The starting design was a 117-residue nanobody modelled against a transcriptional regulator of the ArsR family.

Target sequence: MPACCPPAEPMPPVPREEGEQGEQLARLAKALAHPARVAIIRLLVRHEGCIVGEIVDELPLAQSTISQHLKQLKDAGLVRGEVDGPRICYCVEPGAVALFKALVAAL

Starting nanobody: QLQLVESGGGLVQAGGSMRLSCAASGSIANSIMGWHRQAPGKQRELVAAISSLMTNYDDSVKGRFTISRDNTKNTVYLQMNSLKVEDTAVYYCARREGSGGNTKYYWGQGTQVTVSS

The nanobody sat over the target's Leu59-Pro60-Leu61 loop and the neighbouring helices (numbering is sequential along each chain, with no antibody scheme applied). From CDR1, Ile32 lay against target Glu58, Leu59 and Pro60. In CDR2, Leu53 nestled among target Arg42, Leu43, Arg46 and Leu59, while Met54 covered target Ala36, Ala39, Pro60 and Leu61. Binder Ser51 touched Pro60, Ser52 hydrogen-bonded to Arg46, and Asn56 bonded to the Pro60 backbone. From CDR3, Arg96 hydrogen-bonded to the backbone of target Val56 and Leu59, and the backbones of Gly100 and Gly101 bonded to target Asp57. Every structure and outcome here was computed, and nothing was measured.

In the presence of p.Arg96Ile, predicted binding appeared essentially unaffected. Isoleucine could not make arginine's hydrogen bonds to target Val56 and Leu59, and CDR2 lost its contacts with target Arg46 and that of Ser51 with Pro60. A new bond from the binder's Ser99 backbone to target Asp57 may have compensated. The starting design remained the parent sequence, the best so far and the basis for the next mutant.

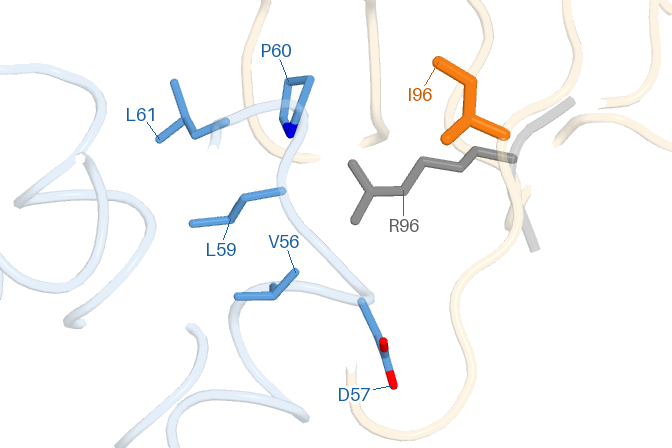
The p.Arg96Ile replacement, with the old side chain in gray, the new in orange, and target Val56, Asp57 and Leu59 to Leu61 in blue. In every panel, a dashed line is a polar contact in that particular model; some don't hold up in repeat predictions, and the text doesn't count them.

For p.Ser51His/p.Ser52Ala, the affinity prediction was a decline from the parent sequence. The serines had touched target Pro60 and bonded to Arg46, and the mutant could not be placed reliably. Histidine may have crowded the proline, and alanine lacked a hydroxyl for the arginine, but the effects were not separated.

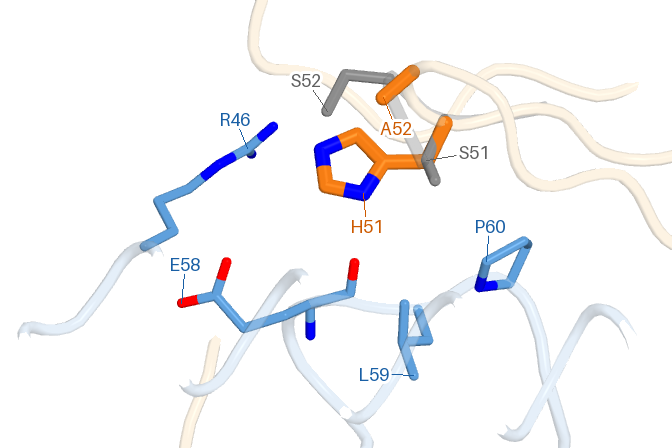
The p.Ser51His/p.Ser52Ala mutant overlaid on the parent's pose, beside target Arg46 and Pro60.

Mutant p.Gly98Asn roughly preserved computed binding. Where glycine had only grazed target Asp57, asparagine rested against it and hydrogen-bonded to the Val56 backbone. The added contacts brought no evident benefit, and the replacement was not kept.

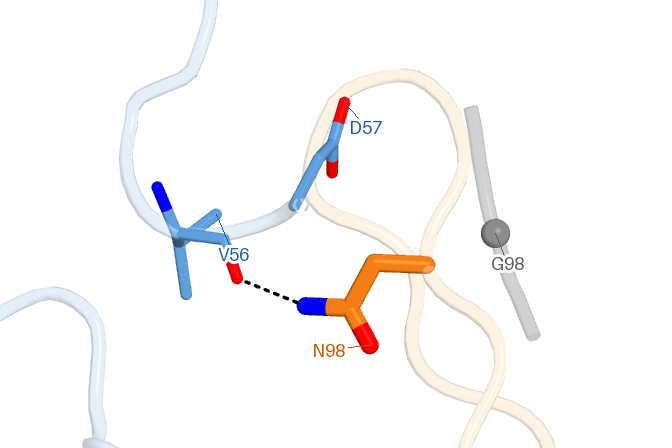
The p.Gly98Asn replacement beside target Val56 and Asp57.

Compared with the parent sequence, p.Leu53Asp was predicted to reduce affinity. No dependable binding arrangement emerged. Target Arg42 and Arg46 might seem to invite an acid, but leucine had also touched Leu43 and Leu59. Those leucines and the arginines' aliphatic stems probably formed a greasy patch on which burying a charge was costly.

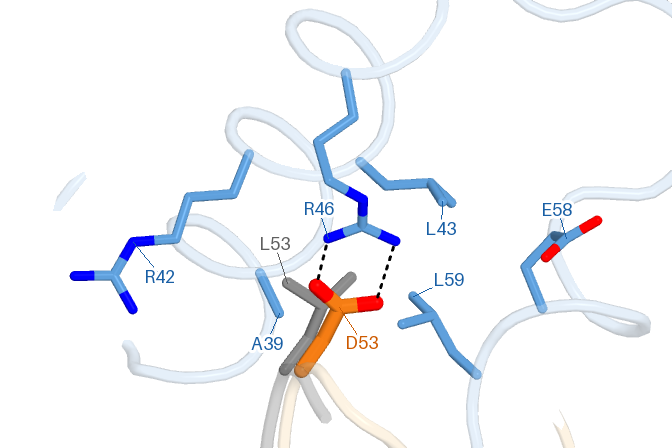
The p.Leu53Asp replacement among target Arg42, Leu43, Arg46 and Leu59.

With p.Glu97Leu/p.Asn102Arg, the target was expected to be held more tightly. Neither original residue had a steady target contact; afterwards Leu97 still had none, and Arg102 only brushed target Asp57. The contacts therefore did not explain the gain, although removing an acid and adding a base may have suited the target's acidic Glu54, Asp57 and Glu58. Both replacements were carried forward in the new parent sequence.

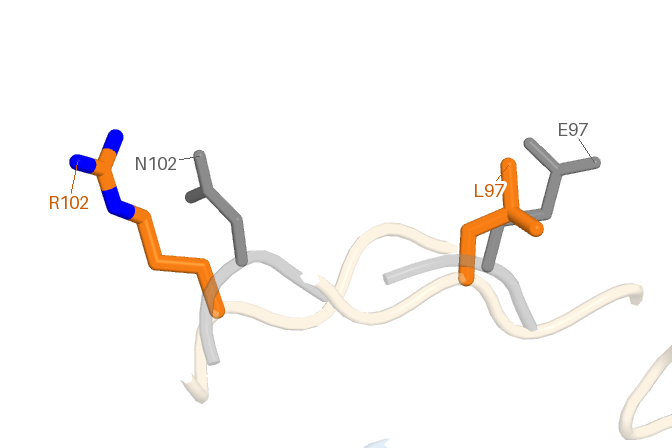
The p.Glu97Leu/p.Asn102Arg replacements, with no target residue near enough to be drawn.

In the presence of p.Ser31Leu, modelled binding appeared much the same. Neither side chain engaged the target from this CDR1 position, so the extra hydrophobic surface presumably had nothing to cover. Serine was retained.

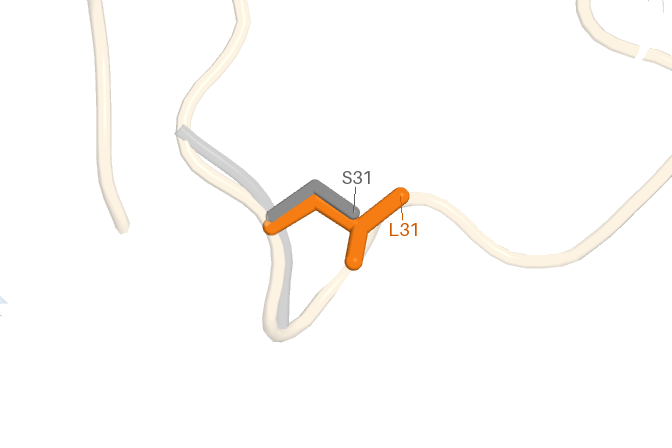
The p.Ser31Leu replacement, with no target residue within drawing distance.

The affinity prediction for p.Ser51Asp/p.Leu53Glu was a steep decline from the parent sequence. The mutant had no credible placement. One acid replaced the serine against target Pro60, and the other replaced the leucine against target Leu43 and Leu59, so either could have put charge on a largely nonpolar surface.

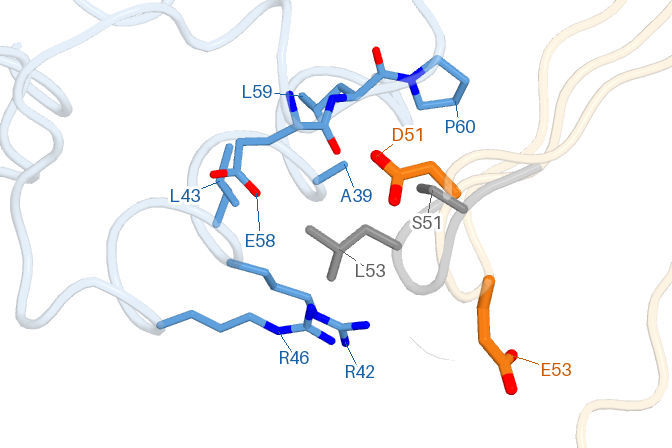
The p.Ser51Asp/p.Leu53Glu mutant overlaid on the parent's pose, near target Arg42, Leu43, Arg46, Leu59 and Pro60.

Mutant p.Arg96Trp showed greatly diminished binding in the prediction. Arginine had reached the backbone of target Val56 and Leu59, whereas tryptophan left the docking uncertain. Because isoleucine had been tolerated here in the earlier parent sequence, lost hydrogen bonds alone seemed an insufficient explanation. More likely, the broad, rigid ring did not fit.

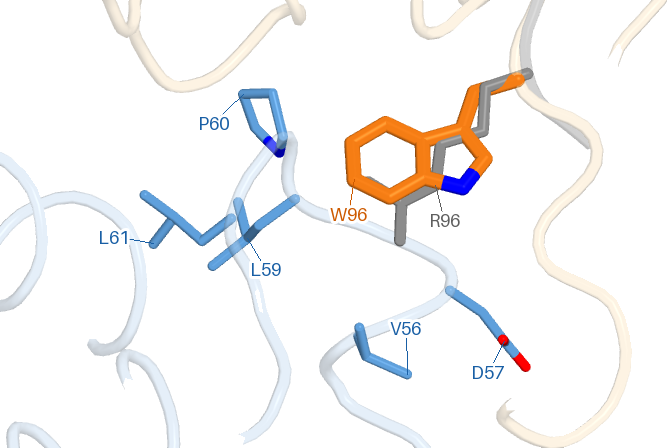
The p.Arg96Trp mutant overlaid on the parent's pose, beside target Val56, Asp57 and Leu59 to Leu61.

Compared with the parent sequence, p.Gly98Ser was predicted to leave affinity about the same. Serine made fuller contact with target Asp57 than glycine had. As with asparagine, a small polar side chain was accommodated without advantage, and glycine stayed.

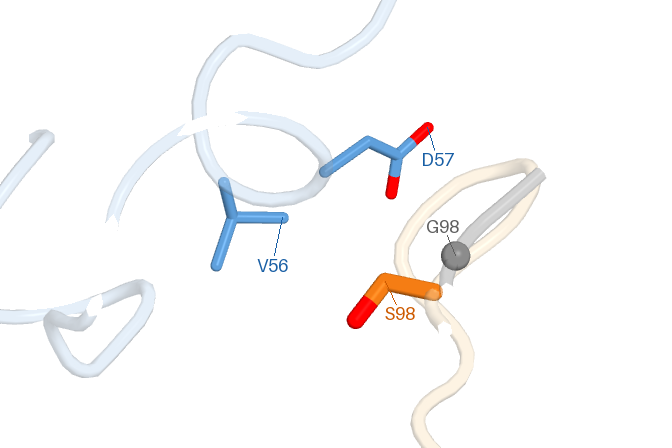
The p.Gly98Ser replacement next to target Val56 and Asp57.

With p.Ser51Asp, the target was expected to be held far more weakly. Exchanging the serine against target Pro60 was enough to leave the complex poorly defined, without any change at binder position 53. A carboxylate there would probably have had to shed water against the proline while lying near the like charge of target Glu58.

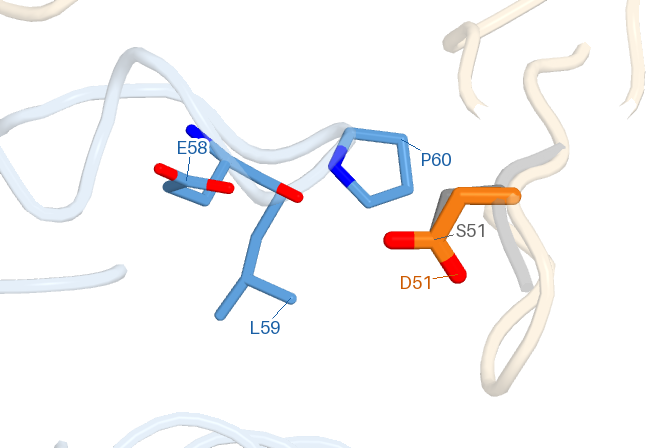
The p.Ser51Asp mutant overlaid on the parent's pose, by target Glu58, Leu59 and Pro60.

In the presence of p.Ile32Met/p.Gly100Arg, predicted binding appeared diminished. Methionine kept isoleucine's contacts with target Glu58, Leu59 and Pro60. Arg100 retained the backbone bond to target Asp57 and added a salt bridge with Glu54, but it also approached target Arg87. That repulsion, the loss of glycine's flexibility or a poorer fit of methionine may have outweighed the salt bridge.

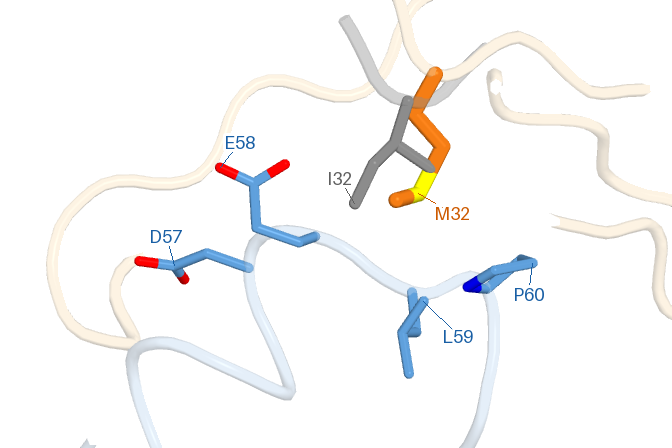
The p.Ile32Met replacement against target Asp57 to Pro60.

For p.Gly98Ile/p.Gly100Asn, computed affinity declined from that of the parent sequence. Ile98 lay against target Val56 and Asp57, but binder positions 100 and 101 both lost their backbone bonds to Asp57. In CDR2, Ser52 and Leu53 let go of target Arg46, while Ser51 gained a bond to the target's Glu58 backbone and Met54 a contact with Leu59. The pattern suggested that altering CDR3 had shifted the wider interface unfavorably.

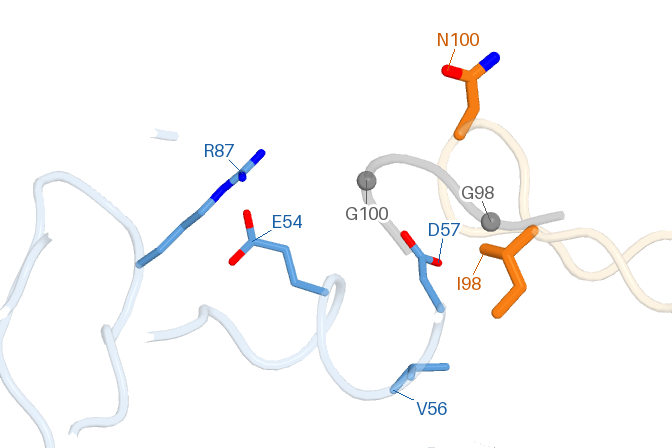
The p.Gly98Ile/p.Gly100Asn replacements near target Glu54, Val56, Asp57 and Arg87.

Mutant p.Gly98Leu/p.Gly101Leu had sharply diminished predicted binding. Gly98 had skimmed target Asp57 and Gly101 had bonded to it through its backbone; with leucines, no trustworthy complex was obtained. The loop may have needed glycine's small size or backbone freedom, though neither replacement was tested alone.

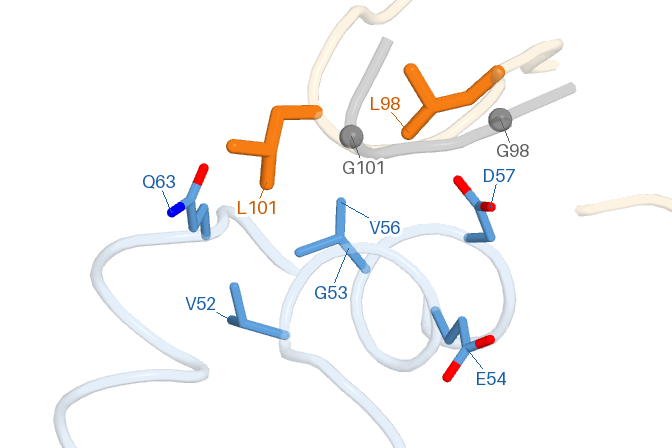
The p.Gly98Leu/p.Gly101Leu replacements near target Glu54, Val56, Asp57 and Gln63.

Relative to the parent sequence, p.Met54Val/p.Arg96Met was predicted to reduce affinity greatly. The mutant's position on the target was unresolved. Short, branched valine probably could not span target Ala36, Ala39, Pro60 and Leu61 as methionine had, and Met96 could not reproduce arginine's hydrogen bonds. The earlier tolerance of Ile96 cast suspicion on Val54 without establishing its responsibility.

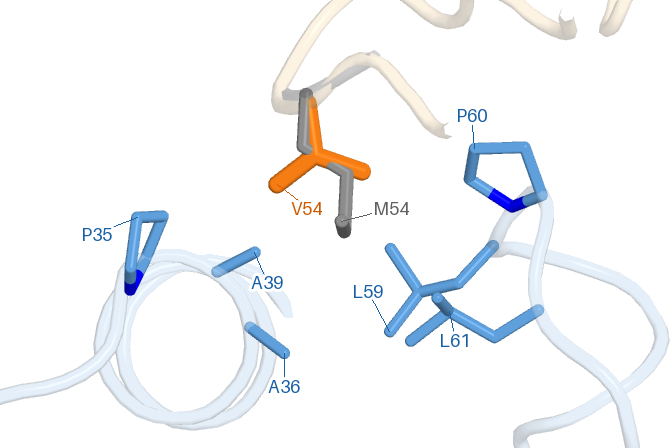
The p.Met54Val replacement overlaid on the parent's pose, among target Ala36, Ala39, Pro60 and Leu61.

With p.Ile32Thr, the expected hold on the target was far weaker. Isoleucine had covered target Glu58, Leu59 and Pro60, and the mutant found no convincing seat. Threonine is similarly branched but smaller and polar, which suggested that hydrophobic coverage of this stretch mattered.

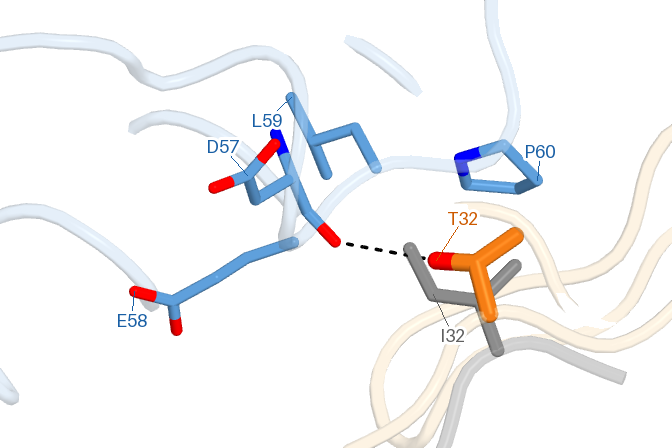
The p.Ile32Thr replacement beside target Asp57 to Pro60.

In the presence of p.Ala49Val/p.Gly98Arg, modelled binding appeared greatly diminished. The original residues had made only glancing contact with target Pro60 and Asp57, respectively, and the mutant could not be docked with confidence. Either larger side chain might have crowded the interface, but the contacts did not identify a cause.

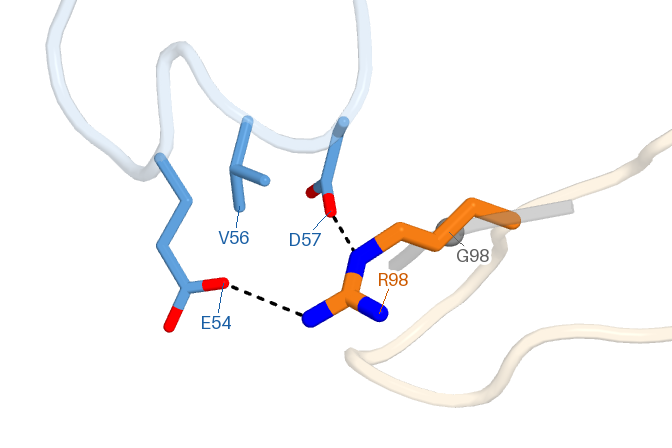
The p.Gly98Arg replacement near target Glu54, Val56 and Asp57.

The affinity prediction for p.Ile32Tyr/p.Gly101Lys was a large decline from the parent sequence. No reliable binding geometry emerged. Tyrosine may have been too bulky for isoleucine's place on target Glu58 to Pro60, or lysine may have distorted the backbone that bonded to target Asp57, despite its complementary charge.

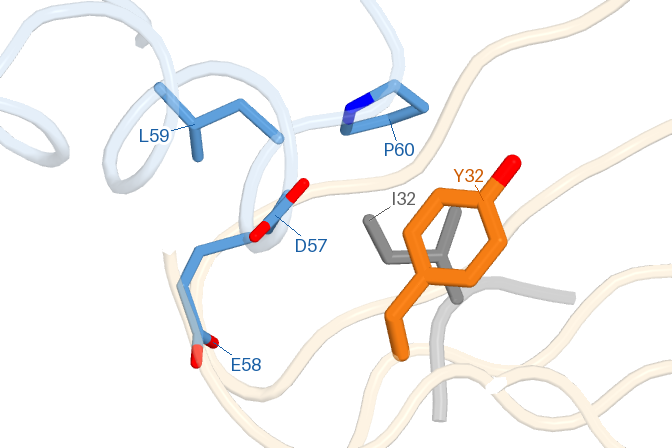
The p.Ile32Tyr replacement next to target Asp57 to Pro60.

Mutant p.Thr103Ile showed greatly enhanced predicted binding. Threonine had made no lasting target contact, whereas isoleucine settled against target Val56, a natural pairing of aliphatic side chains. Binder Arg96 also gained a hydrogen bond to the target's Leu61 backbone, and the Ser99 backbone gained one to target Asp57. The hydrophobic contact plausibly steadied CDR3, and this mutant became the parent sequence.

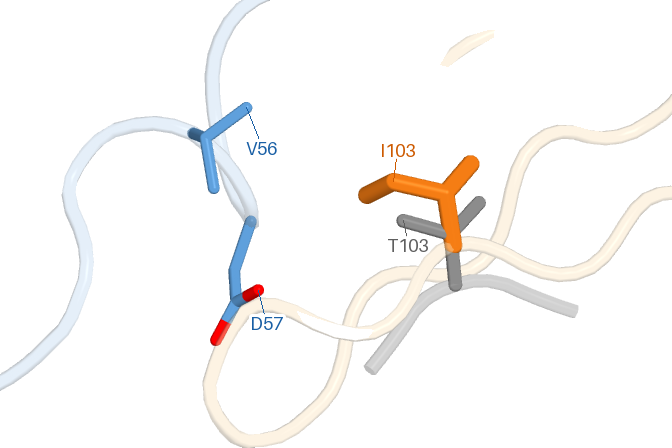
The p.Thr103Ile replacement beside target Val56 and Asp57.

The best design overall carried p.Glu97Leu/p.Asn102Arg/p.Thr103Ile. It was predicted to bind far better than the starting design, with moderate confidence in the modelled interface.

Final nanobody: QLQLVESGGGLVQAGGSMRLSCAASGSIANSIMGWHRQAPGKQRELVAAISSLMTNYDDSVKGRFTISRDNTKNTVYLQMNSLKVEDTAVYYCARRLGSGGRIKYYWGQGTQVTVSS

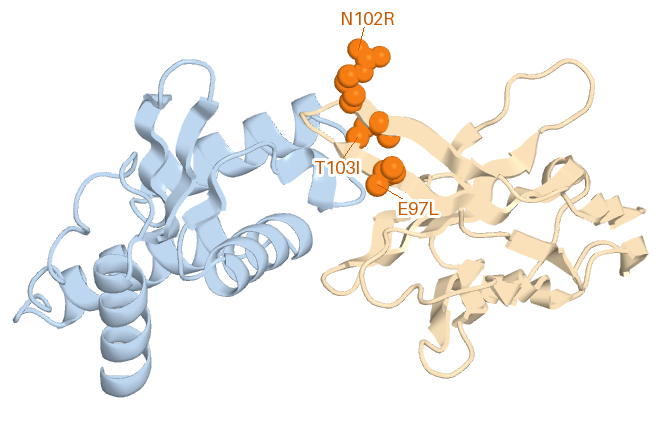
The whole final complex, with the target in pale blue, the binder in pale orange, and side chains that differ from the start as orange spheres.

Taken together, the predictions favored hydrophobic coverage of the target's Leu59 to Leu61 loop and adjoining helices. On the binder, that meant isoleucine at 32, leucine at 53, isoleucine at 103 against target Val56 and, less certainly, methionine at 54. They favored a small, neutral residue at 51, with Ser52 and Asn56 retained as hydrogen-bonding partners. In CDR3, Arg96 bonded to the target backbone, although isoleucine was tolerated, and the backbone of Ser99, Gly100 and Gly101 engaged target Asp57. Leu97 and Arg102 were supported only as a pair, and position 98 accepted small polar residues without gain. The predictions disfavored acids at binder positions 51 and 53, threonine at 32 and tryptophan at 96. Bulky replacements of the CDR3 glycines also looked best avoided, although that evidence came entirely from double mutants.